# Fitting a helical minibinder to a helix-turn-helix regulator

This site asks a binder to do two kinds of chemistry at once: cover exposed aromatic and methionine side chains, and satisfy the charged groups around them. Part of it is helical, and part is an N-terminal loop with backbone groups open to hydrogen bonding. The target is a helix-turn-helix transcriptional regulator from an uncultured Megasphaera species.

Target sequence: MMWRKAMPPGATVRDVLAERGMTVPVFARLMGFSEARAEAFLCGDALLTPEIAAALEKILGVPARFWRNLELSYRADLTKVLEEDMV

Starting binder: SREAVLQLYFRKVLRVIFKAAEAYEEESEEAIKEKFRRLIREMLREGVSREEIIEMAEEAAEMLKPQNDPEIINRLFEIFKRLAEELQ

Predicted starting complex, target first:
């Protein structure tokens, strides 16, 4: 099913933002991101580093290890998709 | 689109299982089951099949294992699966 494609952690971040009524510009400001950097992060073009996971926990109240799990899966899925395309 | 709905519910399943794992030692199994029932009923009302719900939970469990106790995650998956099989 389509949910099995590589799912960036930013999709879940967008869900949490919506639940809290927080806009992307406000999120960017709280993270210390430009809006362009925030969009790159939310779409999966930027790494979810340990520092970003800690900031997400502080700002959104979701533990850093959850974000780290999602990032690990996303990067593994991207690698797996690339390998399948090469075969 | 149906794909967007399934993706949204997969993200919800991830979060509900993660929260249950966080609370595993503090909450009763029945409190955890009730949170799972609420989400499963919503998914069934929205037309997500029982097979799709169980597949989502299985994939969510695999994604959560690296940073969580795998025995707790496996237990929560079995609880979730049983509820998905039994609920009206």
């Amino acid at each position: 099913m389509m949910w099995r494609k590589a799912m960036p952690p930013g999709a879940t971040v967008r869900d949490v933002l919506a639940e809290r009524g927080m806009t992307v510009p406000v999120f960017a400001r709280l993270m210390g991101f430009s809006e362009a950097r925030a969009e790159a992060f939310l779409c999966g073009d930027a790494l979810l580093t340990p520092e970003i996971a800690a900031a997400l926990e502080k700002i959104l109240g979701v533990p850093a290890r959850f974000w780290r799990n999602l990032e690990l899966s996303y990067r593994a899925d991207l690698t797996k998709v690339l390998e399948e395309d090469m075969v | 689109s149906r794909e967007a709905v399934l993706q949204l519910y997969f993200r919800k399943v991830l979060r509900v299982i993660f929260k249950a794992a966080e609370a595993y030692e503090e909450e009763s199994e029945e409190a955890i089951k009730e949170k799972f029932r609420r989400l499963i009923r919503e998914m069934l009302r929205e037309g997500v099949s029982r097979e799709e719900i169980i597949e989502m939970a299985e994939e969510a469990a695999e994604m959560l294992k690296p940073q969580n106790d795998p025995e707790i995650i496996n237990r929560l998956f079995e609880i979730f699966k049983r509820l998905a099989e039994e609920l009206q």

The structures are models, and every effect on binding is a computed estimate, untested by experiment.

The 88-residue binder meets the target mainly through helices 1 and 3, which flank the target's Trp3. Each round edits the best binder so far, called the parent sequence.

## Helix 1 and the target's acidic patch

Round 1 makes Arg11 to Gly, Leu14 to Phe and Glu22 to Arg, likely giving a far poorer binder than the parent sequence. In the parent, Arg11 lies against the target's Met7, Ala11 and Thr12 and pairs with its Asp15. Glycine can do neither job. The variant has no reliable placement, however, so the bulkier residue 14 and reversed charge at 22 may share the blame.

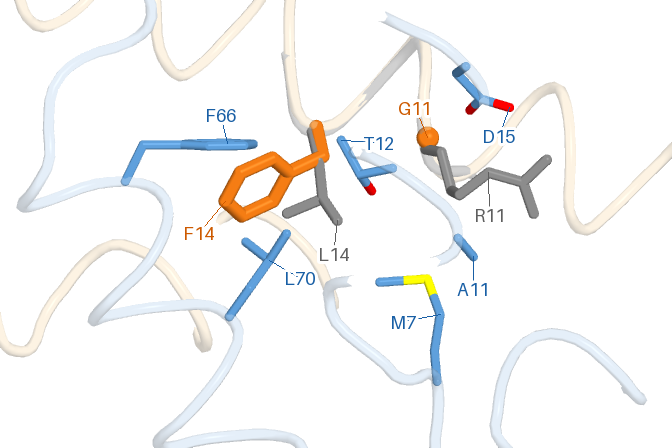
Arg11 to Gly and Leu14 to Phe, overlaid on the parent's pose near target Met7, Asp15 and Phe66, with old side chains gray, new ones orange and target residues blue. Here and below, any dashes link polar atoms that lie close in one sampled model; the text goes by what most predictions agree on, which may be fewer bonds.

In round 2, with Leu8 to Tyr applied, binding is predicted to be enhanced. Leucine only grazes the target's Asp15, whereas tyrosine rests against it. A longer side chain with a polar tip plausibly suits this acidic surface. Tyr8 joins the parent sequence.

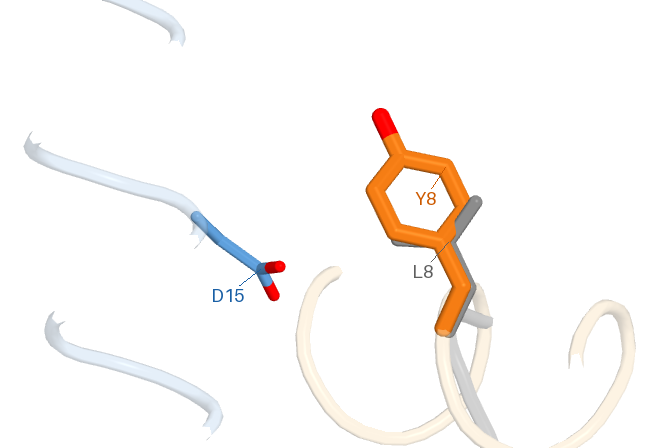
Leu8 to Tyr beside target Asp15.

## Around the target's Trp3 and Met7

Round 3 combines Phe10 to His, Arg11 to Lys and Met63 to Tyr, which the prediction finds very harmful. In the parent, Phe10 covers the target's Trp3, Arg4 and Met7, while Met63 on helix 3 meets its Arg4 and Ser73. Lysine keeps the charge at 11, but no convincing complex forms. A more polar ring at 10 or a stiffer residue at 63 could also be responsible.

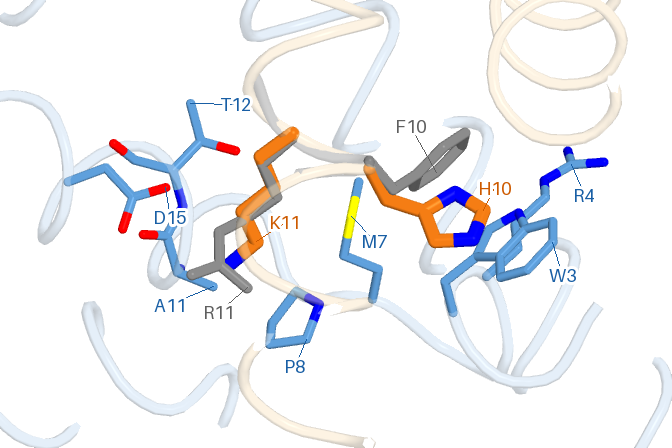
Arg11 to Lys and Phe10 to His, overlaid on the parent's pose near target Trp3, Met7 and Asp15.

In round 4, Val5 to Ile, Leu6 to Lys and Phe10 to Tyr should, in silico, sharply lower affinity. Val5 has no regular target contact, but Leu6 lies on the target's Met2 and Trp3. Adding a charge and a hydroxyl to this greasy patch may be costly, though the model gives no dependable arrangement to inspect.

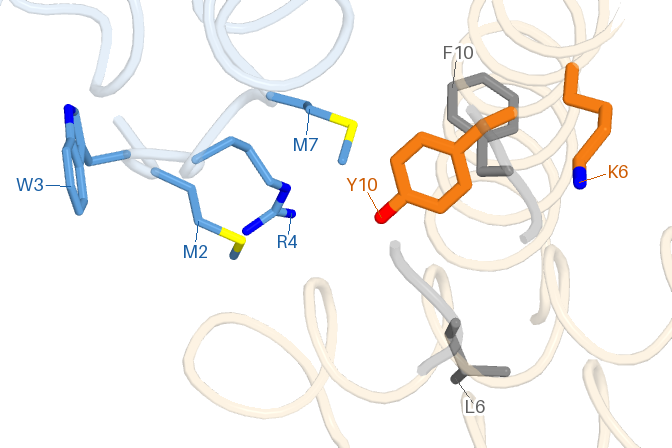
Phe10 to Tyr and Leu6 to Lys near target Met2, Trp3, Arg4 and Met7.

After round 5's Leu6 to Ile, Glu55 to Asp and Glu59 to Val, predicted binding is much weaker. Leu6 and helix 3's Glu55 both touch the target's Trp3 in the parent, and Glu59 forms a salt bridge with its Arg4. The replacements are shorter or branch closer to the backbone, which may spoil the fit; their placement is uncertain.

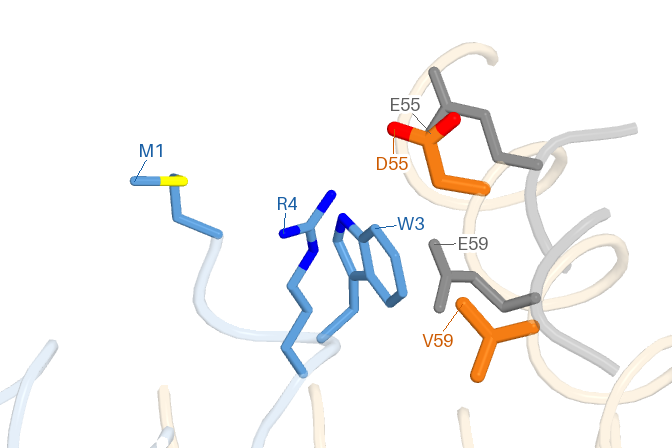
Glu59 to Val and Glu55 to Asp near target Met1, Trp3 and Arg4.

## Helix 3 and positions away from the interface

Round 6 brings Glu52 to Asp, Met56 to Leu and Met63 to Ile, and likely a much poorer binder. The parent's Glu52 and Met56 lean on the target's Trp3, and Met63 reaches its Arg4 and Ser73. These edits look conservative, yet all shorten the reach of helix 3, perhaps explaining why the variant finds no settled position.

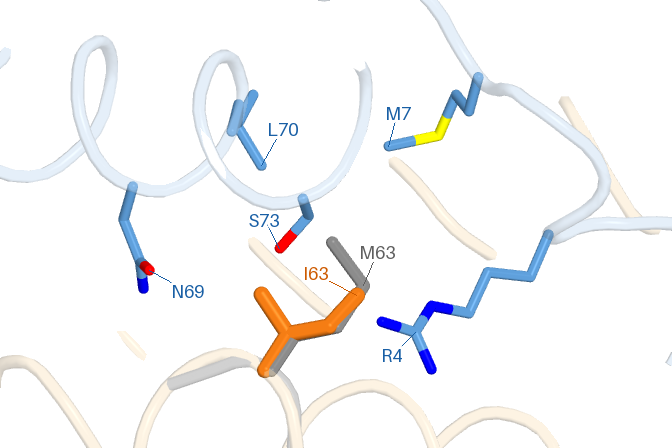
Met63 to Ile, overlaid on the parent's pose near target Arg4, Asn69 and Ser73.

In round 7, with Ala21 to Asn, Ser28 to Pro and Pro66 to Glu applied, modeled binding improves. None of the old residues regularly touches the target. Now Glu66 on helix 3 pairs with the target's Arg4 and hydrogen bonds to its Ser73, Asn21 on helix 1 brushes its Arg65, and Pro28 sits apart in a loop. The binder's Tyr8 and Glu59 also gain hydrogen bonds, to the target's Glu19 and Trp3 backbone respectively, though helix 1 loses some packing on the target's N-terminus. Glu66 is the most visible contributor, but is not tested alone. All three edits are carried forward.

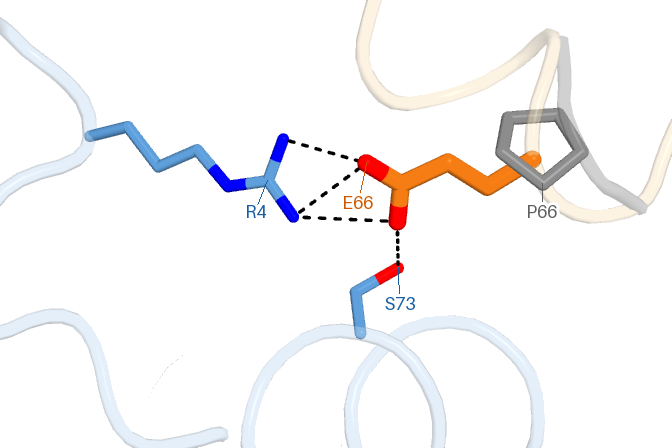
Pro66 to Glu beside target Arg4 and Ser73, with the old binder overlaid on the new pose.

Round 8's Arg2 to Leu, Ala4 to Glu and Tyr9 to Leu are computed to be highly detrimental. These helix 1 positions make no lasting target contact before or after, so direct interactions do not explain the result. The binder's Glu59 does trade its backbone hydrogen bonds for a salt bridge with the target's Arg4, hinting at an indirect shift.

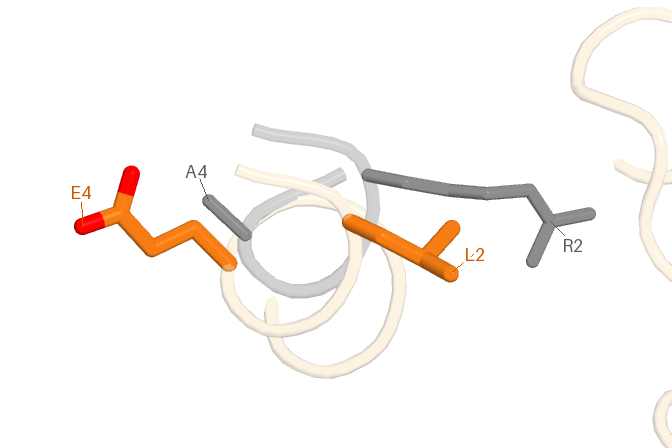
Arg2 to Leu and Ala4 to Glu, with no target residue close enough to draw.

In round 9, Tyr8 to Leu, Glu59 to Asp and Gln67 to Asp should greatly reduce predicted affinity. Leu8 gives up the hydrogen bond to the target's Glu19, and the shorter Asp59 no longer bonds to the backbone of its Trp3 and Arg4. At the end of helix 3, Asp67 gains a salt bridge to the target's Arg65 but loses its Ser73, and Glu66 loses its partners too. The new ion pair apparently cannot repay these losses.

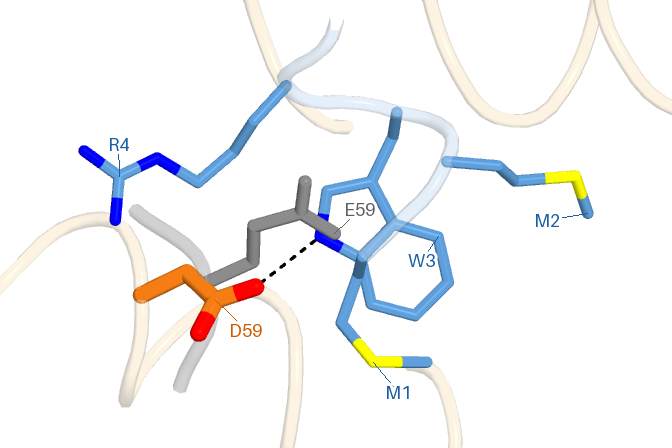
Glu59 to Asp beside target Met1, Met2, Trp3 and Arg4.

After round 10's Lys19 to Ala, Leu44 to Phe and Ser49 to Thr, binding is expected to be stronger. These positions, in helix 1, helix 2 and a loop, stay clear of the target. Elsewhere, the binder's Leu14 settles onto the target's Met7 and Gln67 gains a backbone hydrogen bond with its Arg65. The benefit is presumably indirect, and all three edits enter the parent sequence.

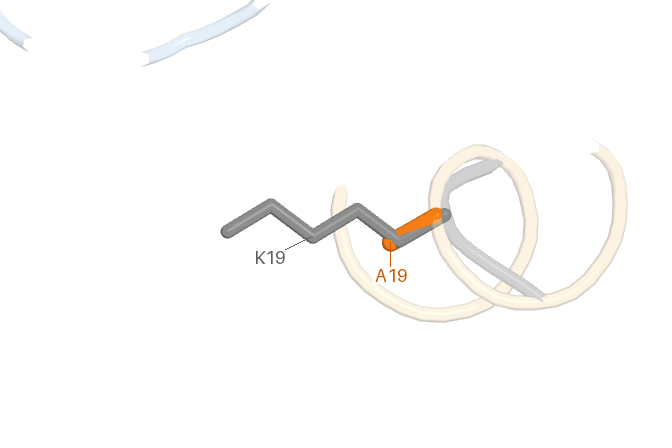
Lys19 to Ala, with no target residue close enough to draw.

## The loop after helix 3

Round 11 makes Asn68 to Trp, likely producing a far poorer binder. Asparagine in this loop hydrogen bonds to the target's Arg65 and Asn69; tryptophan merely lies against them. The binder's Phe18 also loses touch with the target's Arg65. This single edit suggests that polar pairing here is worth more than added surface.

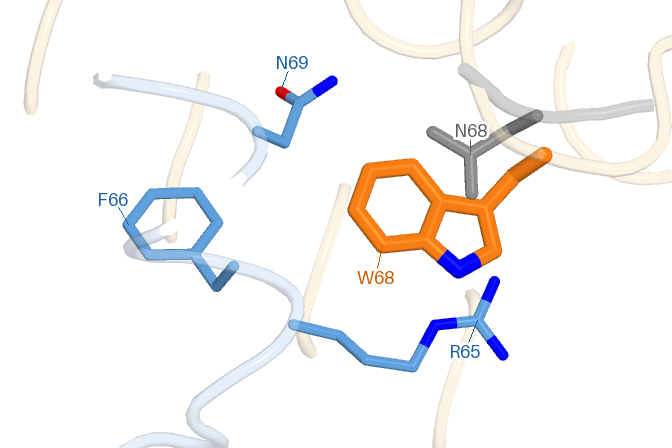
Asn68 to Trp near target Arg65, Phe66 and Asn69.

## The target's N-terminal loop

In round 12, with Glu59 to Gln applied, binding is presumably maintained. Glutamate hydrogen bonds to the backbone of the target's Met2, Trp3 and Arg4, and glutamine to that of its Met1 and Trp3. Length and hydrogen bonding therefore seem to matter more than charge. The parent keeps Glu59.

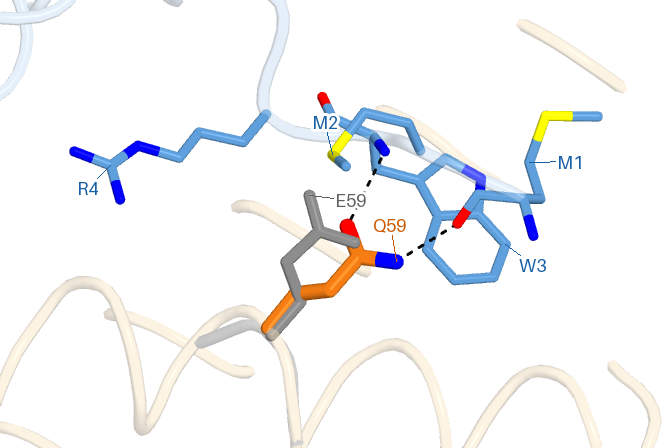
Glu59 to Gln beside target Met1, Met2, Trp3 and Arg4.

Round 13's Phe10 to Ile, Glu59 to Tyr and Gln67 to Ile are predicted to do great harm. Ile10 retains the target's Trp3 and Met7 but not its Arg4. Tyr59 touches all three without bonding to the backbone, and Ile67 forfeits the hydrogen bond to the target's Ser73. Packing appears a poor substitute for these polar links.

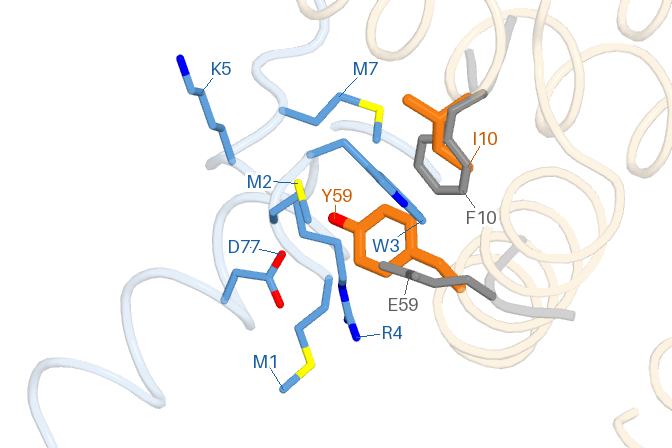
Glu59 to Tyr and Phe10 to Ile near target Trp3, Arg4 and Met7.

In round 14, Phe10 to Asn, Glu55 to Leu and Glu59 to Trp should, in silico, lower affinity substantially. Leu55 makes fuller contact with the target's Trp3, but little Asn10 scarcely reaches the patch that phenylalanine covers. Trp59 rests on the target's loop without bonding to its backbone. Either loss could be decisive.

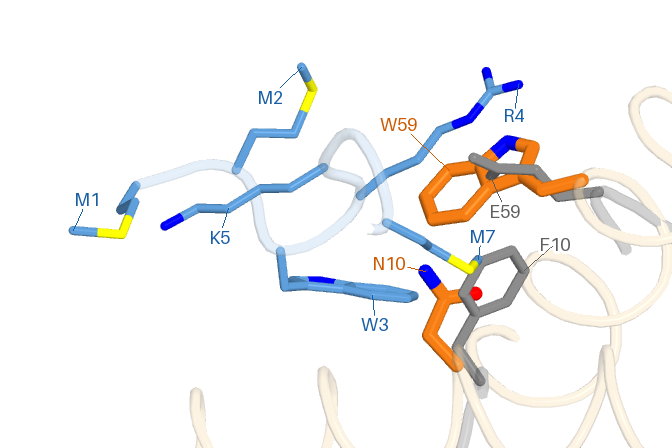
Glu59 to Trp and Phe10 to Asn near target Trp3, Arg4 and Met7.

After round 15's Met56 to Trp, modeled binding is weaker. Methionine nestles against the target's Trp3, while the larger ring makes no consistent target contact. The binder's Gln7 also loses its hydrogen bond to that residue's backbone. A flexible chain probably fits here more easily than a rigid indole.

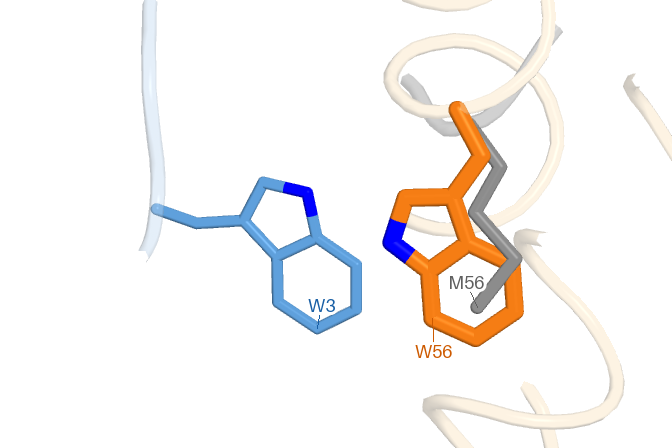
Met56 to Trp beside target Trp3.

## Around the target's Phe66 and Glu19

Round 16 makes Leu14 to Ala, Arg15 to Leu and Gln67 to Gly, likely yielding a far poorer binder. Ala14 no longer reaches the target's Met7. Leu15 keeps contact with the target's Phe66 but loses its Val16 and the salt bridge to its Glu19. Gly67 has no side chain to offer the target's Asn69, Leu72 or Ser73, so the damage may well be shared.

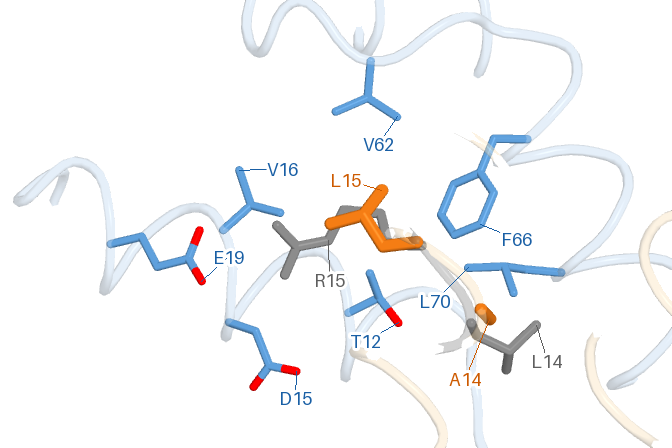
Arg15 to Leu and Leu14 to Ala near target Val16, Glu19 and Phe66.

## What this target wants

The best design comes from round 10 and is predicted to bind far better than the start, with a confidently modeled interface. It carries Tyr8, Ala19, Asn21, Pro28, Phe44, Thr49 and Glu66.

Final binder: SREAVLQYYFRKVLRVIFAANEAYEEEPEEAIKEKFRRLIREMFREGVTREEIIEMAEEAAEMLKEQNDPEIINRLFEIFKRLAEELQ

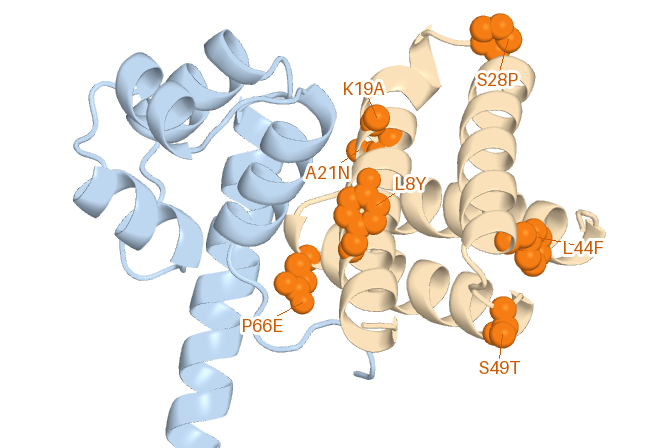
The final complex, with the target pale blue, the binder pale orange and side chains that differ from the start as orange spheres.

The predictions favor a nonpolar cradle for the target's Trp3 and Met7, built from the binder's Leu6, Phe10, Leu14 and Met56, with Phe18 covering the target's Phe66. Along helix 1, they favor Arg11 and Arg15 facing the target's Asp15 and Glu19, with Tyr8 alongside.

On helix 3, the models prefer glutamate or glutamine at 59 to hold the target's N-terminal backbone, and flexible Met63, acidic Glu66 and polar Gln67 around its Arg4 and Ser73. The binder's Asn68 supplies hydrogen bonds to the target's Arg65 and Asn69.

They disfavor tryptophan at binder positions 56 and 68 and, on the weaker evidence of combined edits, replacing Phe10, shortening contact residues or trading hydrogen bonds for bulk. Positions away from the target also deserve care, since editing them moves predicted binding in both directions.